Scientist: This site on the DUF6968 domain-containing protein from Polyangium mixes acidic loops, exposed strand backbone and a helix bearing both greasy and charged side chains. A 76-residue minibinder has to cover it while compensating the polar groups it strips of water.

The target is: MTATPPIGLDPIAERELEYRDTPDAPVRKAVIRIGRPRHVPPPPGEEDLTADYWVCPYEITIEEGNVRSSHAYGADSIQALQLAISKIGVELRHLFPGHFTMDGNSEIGFPVIDNGVT

The starting binder is: MSLKEELIEELKELKEEIRKDKKLSSKVRIALLNMADALLDIAEEKPDEISEEERRKLEKLAKKIKATRKKYKKAQ

The predicted pose of the binder on its target:
């Protein structure tokens, strides 16, 4: 999946987290927002043009002006949503290791789906 | 070639193999491509050099993608 679709977020869910640049830094508010999954044309470069594609956009916002926007594709709206949650989990663990807590706990509730398929 | 660049090349090759794999259902193929893209984005967004621990963690996830591909290809 090589292109970001030009769609708005249309938020359906959100979660507040605490973010720190370093262990000693002041807490800043972070918000994870997940948008409504939407049926879309096949992404550019896709070879299976007969499959159904759904996209679930999401945003990770750390204080005003620090926004990461991304998305996950799915074969249906449920899978797109599930894969977005899993992709957020992978990003928070590996791009921002140790930076996020929820109510002071490192468990923040974005599980990575074990096999990547559901 | 750096360890970061080797990982990125490996992931790009894996992504292309998955995209062309006609023995995968649409559901499985799309899921594996999302995960490969996530790993590529992470590797490309890291600083010029990644730690050995970070590389090991990302390689473990890439191995999971490969194992899942093998598992679900047979199931079809």
């Amino acid at each position: 999946m090589t292109a970001t679709p030009p769609i708005g977020l249309d938020p359906i869910a959100e979660r507040e987290l605490e973010y720190r640049d370093t262990p000693d830094a002041p807490v800043r508010k972070a918000v994870i927002r997940i948008g409504r999954p939407r049926h879309v044309p096949p992404p550019p470069g896709e070879e299976d043009l007969t499959a159904d594609y759904w996209v679930c956009p999401y945003e990770i916002t750390i204080e005003e002006g620090n926004v990461r926007s991304s998305h996950a594709y799915g074969a249906d709206s449920i899978q797109a949503l599930q894969l977005a949650i899993s992709k957020i989990g992978v990003e928070l663990r590996h791009l921002f290791p140790g930076h996020f807590t929820m109510d002071g706990n490192s468990e923040i509730g974005f599980p990575v789906i074990d096999n990547g398929v559901t | 070639m750096s360890l970061k660049e080797e990982l990125i090349e490996e992931l790009k090759e894996l992504k292309e193999e998955i995209r062309k794999d006609k023995k995968l259902s649409s559901k499985v193929r799309i899921a594996l491509l999302n995960m490969a893209d996530a790993l590529l984005d992470i590797a490309e967004e890291k600083p010029d050099e990644i730690s050995e621990e970070e590389r090991r963690k990302l390689e473990k996830l890439a191995k999971k993608i490969k194992a899942t591909r093998k598992k679900y290809k047979k199931a079809q």

Colleague: All structures here are computed, and each effect rests on a prediction model's assessment of the interface, not on measurement. Each round is compared with the reference, the best design so far.

Scientist: What do the binder substitutions R19Y, I42Y and L58Y do?

Colleague: R19, on helix 1, grazes the target loop around E46. I42 on helix 2 and L58 on helix 3 meet target H94, and I42 also meets V90. The variant is a far poorer predicted binder, with no reliable placement. Two tyrosines may crowd the area around H94.

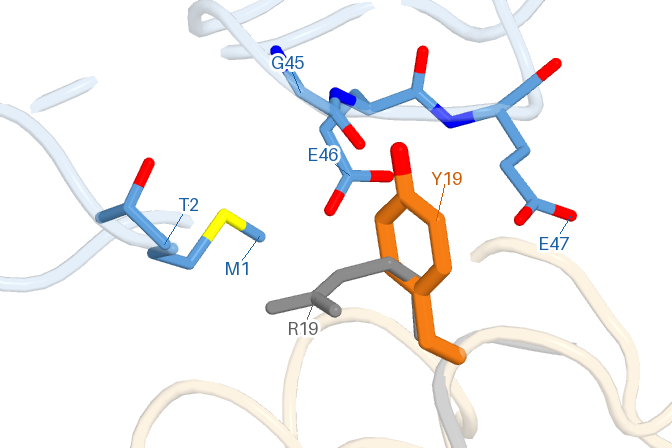
R19Y overlaid on the reference pose, with the old side chain gray, the new one orange, and target M1, G45, E46 and E47 blue. These views use one predicted model apiece and draw its polar contacts as dashes; the text counts only contacts that most of the models share.

Scientist: And N34Y with K64N?

Colleague: N34, midway along helix 2, hydrogen-bonds to the backbone of target Y73, while K64 on helix 3 pairs with target D114. The substitutions are predicted to impair binding severely. No dependable pose emerges, but tyrosine may be too large to sit against the strand.

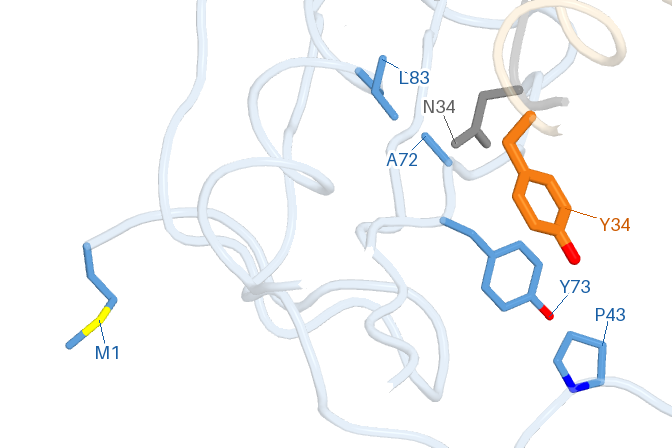
N34Y beside target A72, Y73 and L83.

Scientist: What about A31N and D37I?

Colleague: On helix 2, A31 nestles against target L83, G116 and V117, and D37 hydrogen-bonds to the backbone of target M1. This pair is predicted to destabilize the complex greatly, leaving its arrangement uncertain. Asparagine may fit alanine's niche badly, and isoleucine's side chain cannot hydrogen-bond.

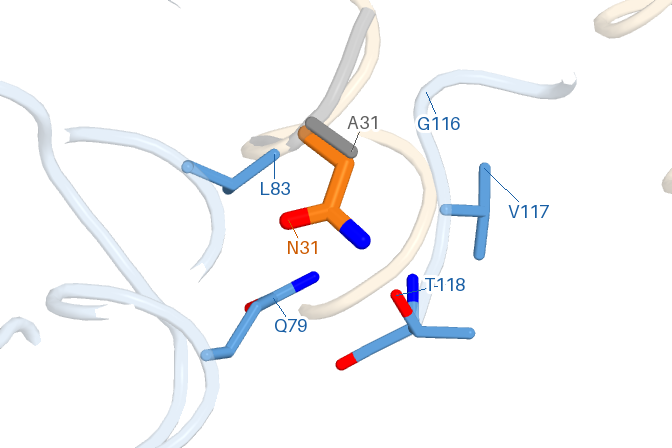
A31N overlaid on the reference pose, near target L83, G116 and V117.

Scientist: How do K15R, R19Q and L58Y fare?

Colleague: K15 and R19 only brush the target, while L58 rests on target H94. The result is a much poorer predicted binder. Y58 moves to target L95, and binder K57 loses H94. The ring may disturb this patch, though its effect is not isolated.

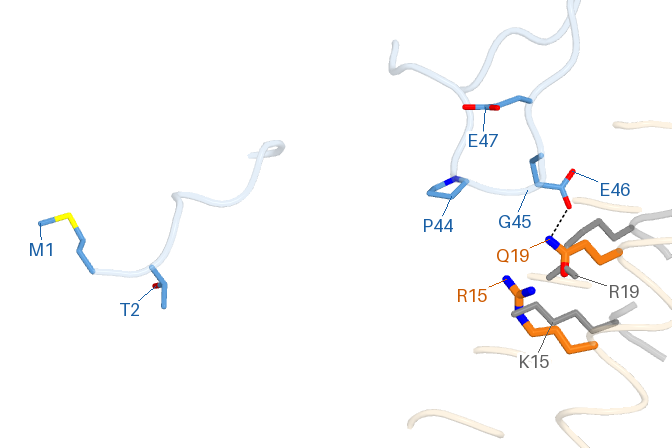
R19Q and K15R with target M1, T2, G45 and E46.

Scientist: Suppose the round is A31V, L32F and E45R?

Colleague: A31 sits against target L83, L32 skims target N115, and E45 forms a salt bridge with target R68. Together these are predicted to impair binding heavily. The binder shifts, and R45 lies against R68. Charge repulsion and extra bulk at position 31 are plausible causes.

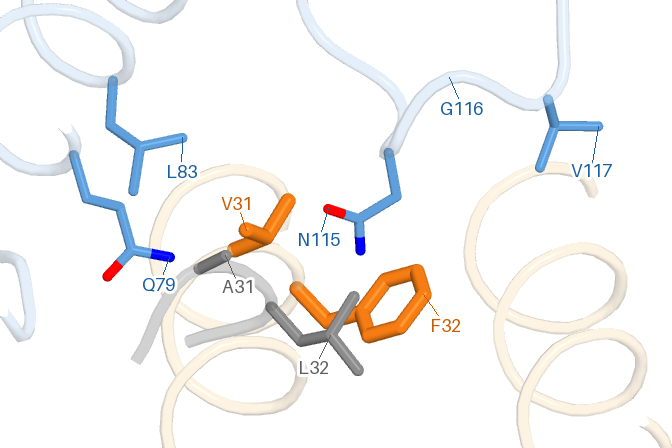
A31V and L32F near target L83, N115 and V117.

Scientist: What happens with R29K and E45A?

Colleague: R29, early in helix 2, pairs with target E46 and D48 and hydrogen-bonds to Y53; at the far end, E45 pairs with target R68. This is a better predicted binder and becomes the reference. K29 lies against target L49, binder R19 takes over E46, and binder S26 bonds to the L49 backbone. Exposed salt bridges may be worth less here than the contacts that replace them.

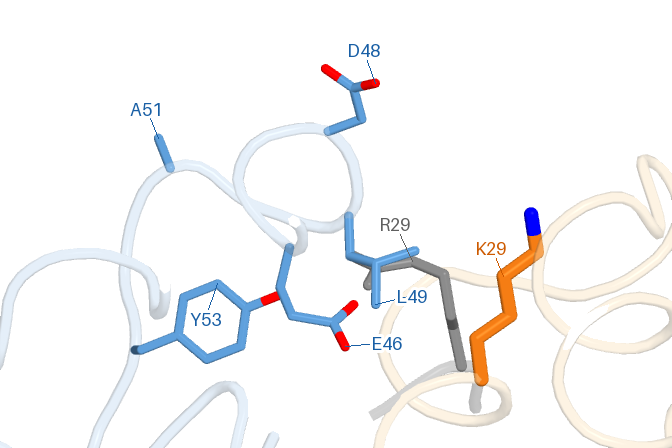
R29K among target E46, D48, L49 and Y53.

Scientist: From there, R19Y, A31S and L61Q?

Colleague: R19 now pairs with target E46, A31 touches target L83, and L61 on helix 3 touches target H94. The set is predicted to destabilize the complex sharply, and no trustworthy pose results. Losing a salt bridge while making two nonpolar contacts polar may be too much.

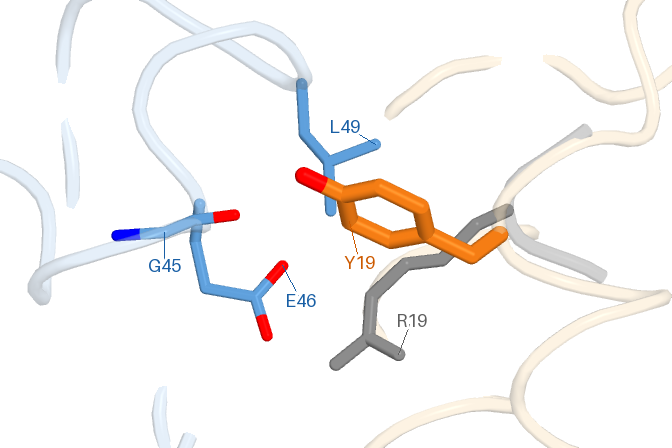
R19Y overlaid on the reference pose, beside target G45, E46 and L49.

Scientist: What of I30K, L58R and Y72A?

Colleague: I30 covers target M1, Y53, G74 and A75; L58 meets target H94, and Y72 meets target V117. A far poorer predicted binder results. The pose moves, K30 bonds to the backbone of target D52, and the links to target E46 and L49 gained earlier disappear. The surface under position 30 probably prefers a nonpolar partner.

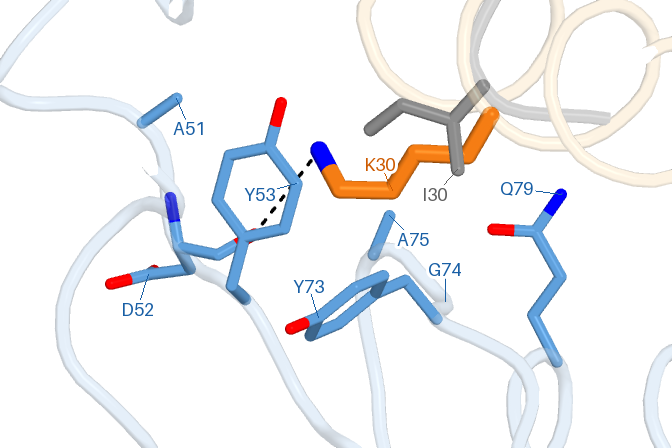
I30K with target D52, Y53, G74 and A75.

Scientist: And V28I, M35Y and L61F?

Colleague: The original residues touch target V117, S86 and H94, respectively. The substitutions are predicted to impair binding. Yet Y35 hydrogen-bonds to target S86 and the I113 backbone, and F61 reaches target V90 and V112. Binder D41 loses a salt bridge with target R68, but the contacts do not clearly explain the decline.

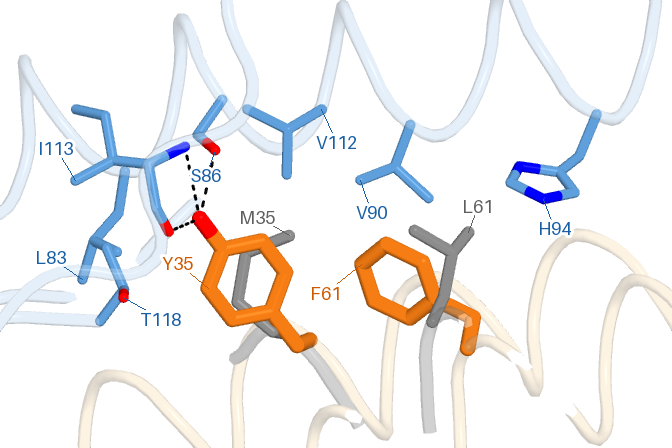
M35Y and L61F near target S86, V90, V112 and I113.

Scientist: How about S26A, K27R and I42V?

Colleague: S26 bonds to the backbone of target L49, K27 lies against target Q79 and V117, and I42 against target V90 and H94. This combination is predicted to stabilize the complex, and all three carry forward. R27 pairs with target D76 and bonds to the T118 backbone, while V42 contacts target H94 and L95. Arginine's broad charged head may help by linking two target loops.

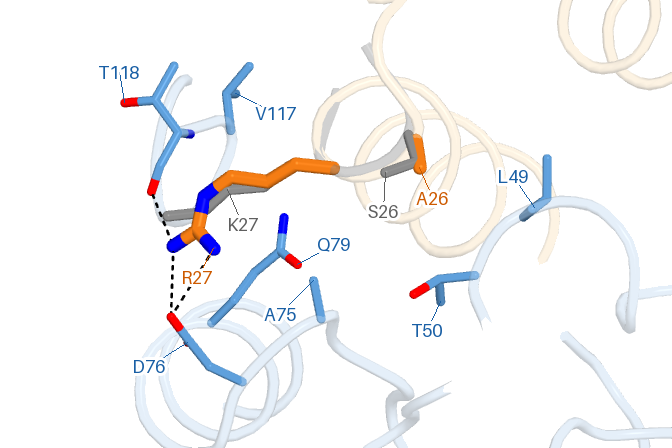
K27R and S26A with target L49, D76, Q79 and T118.

Scientist: What comes of D37N and K64Y?

Colleague: D37 bonds to the backbone of target M1, and K64 leans on target I113. The variant is a poorer predicted binder. Y64 adds hydrogen bonds to target D114, but N37 makes no lasting contact and binder I30 loses M1. Releasing the target's amino terminus may outweigh the gain.

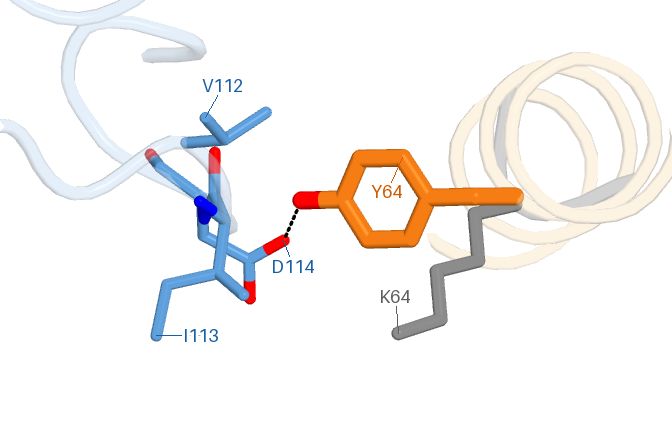
K64Y beside target V112, I113 and D114.

Scientist: And L39A, K46R and L61E?

Colleague: L39 hardly reaches target V90. K46, in a binder loop, bonds to the backbone of target H94, which L61 also touches. Predicted binding is essentially unchanged, so the reference stays. R46 keeps the backbone bond, and E61 both touches and hydrogen-bonds to H94, suggesting that this edge tolerates a polar partner.

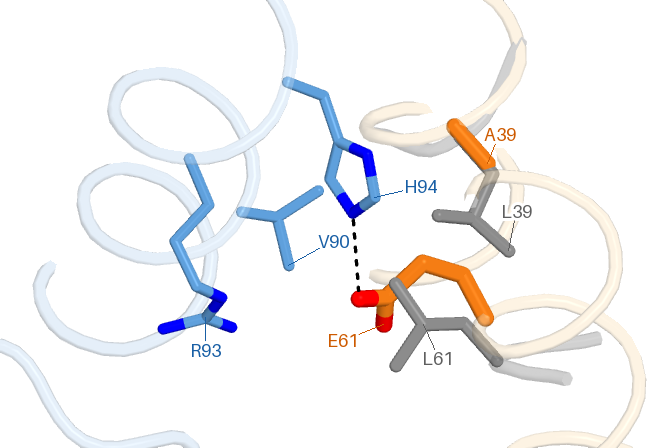
L61E and L39A near target V90, R93 and H94.

Scientist: What do N34Y, A45Y and L61T give?

Colleague: N34 holds the backbone of target Y73 and touches M1, A72 and L83. A45 grazes target L95, and L61 meets target H94. These substitutions are predicted to impair binding greatly. Y45 settles on L95, but Y34 and T61 have no stable contacts. Again, a ring at position 34 seems unable to fit against the strand.

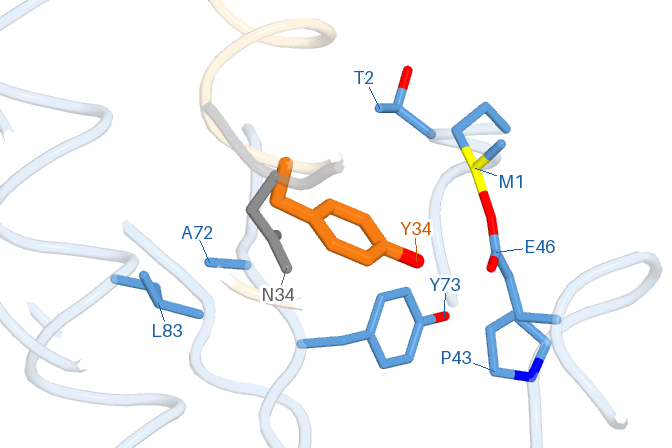
N34Y with target M1, A72, Y73 and L83.

Scientist: What about N34S, E49D and Y72E?

Colleague: N34 has that same backbone bond, binder loop residue E49 has no regular partner, and Y72 touches target V117. The trio is predicted to improve binding, giving a new reference. S34 keeps the bond to target Y73, D49 and E72 make no lasting contacts, and binder D41 gains a salt bridge with target K87. Serine may let helix 2 settle differently while preserving the bond, though it cannot take sole credit.

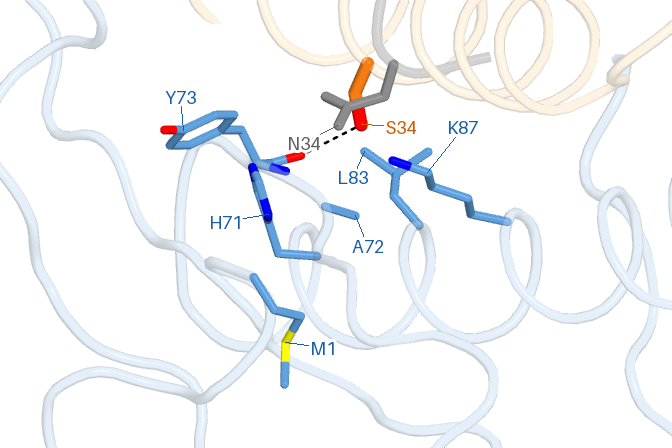
N34S near target A72, Y73, L83 and K87.

Scientist: How do I30S, L33G and A38L turn out?

Colleague: I30 covers target Y53, G74 and A75, L33 brushes target E46, and A38 faces target K87. They are predicted to destabilize the complex substantially. In a shifted pose, S30 retains only G74, while L38 spreads over target K87, V90, E91 and L95. Serine probably covers too little, glycine may loosen the helix, and leucine may displace it.

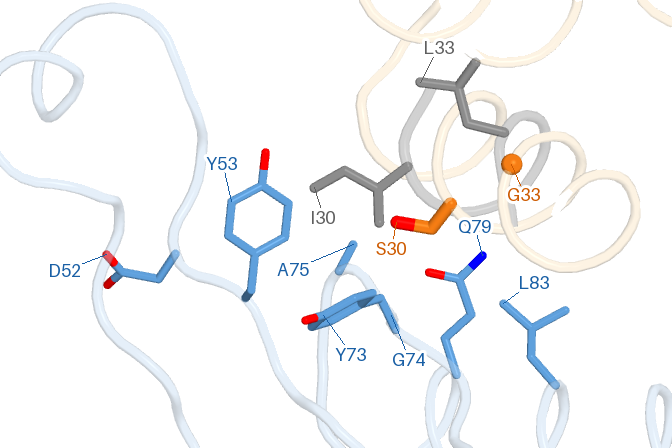
I30S and L33G with target Y53, G74 and A75.

Scientist: And A31D, L61Q and K64Y?

Colleague: A31 touches target V117, L61 rests on target H94, and K64 pairs with target D114. This design is a poorer predicted binder. D31 hydrogen-bonds to target Q79, Q61 bonds to H94, and Y64 lies along the D114 loop, but binder R27 and S34 lose their bonds to the backbones of target T118 and Y73. Aspartate may push helix 2 out of place.

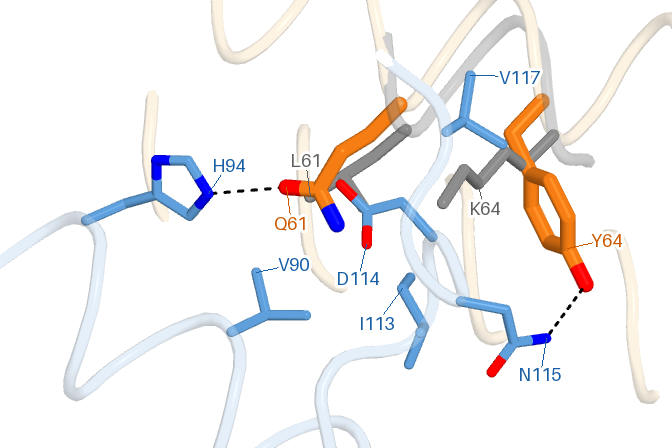
K64Y and L61Q near target H94, I113, D114 and V117.

Scientist: Which design is best overall?

Colleague: The one carrying S26A, K27R, R29K, N34S, I42V, E45A, E49D and Y72E, a far better predicted binder than the start. Its sequence is: MSLKEELIEELKELKEEIRKDKKLSARVKIALLSMADALLDVAEAKPDDISEEERRKLEKLAKKIKATRKKEKKAQ

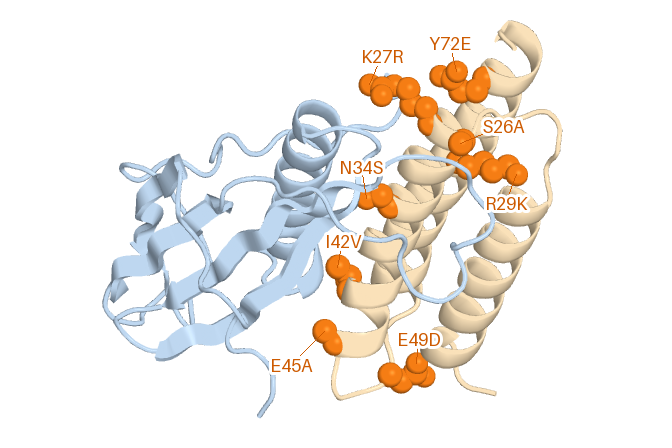
The final complex, with the target pale blue, the binder pale orange and side chains that differ from the start as orange spheres.

Scientist: So what does this target want from a binder?

Colleague: Substitutions come in groups, so individual preferences are inferences. Helix 2 carries most of the interface. There the predictions favor arginine at 27 for target D76 and T118, a nonpolar side chain at 30 over target Y53, G74 and A75, alanine at 31 and 38, and a small hydrogen-bonding residue at 34 for the target Y73 backbone. Modest aliphatic residues at 42 and 58 suit target H94, and binder R19, D41 and K64 complement target E46, K87 and D114.

The predictions disfavor tyrosine at 34 or 58, anything larger than alanine at 31, lysine or serine at 30, and a positive charge at 45 facing target R68. They give little reward to new contacts that come at the cost of existing bonds to the target's backbone at positions 27, 34 and 37.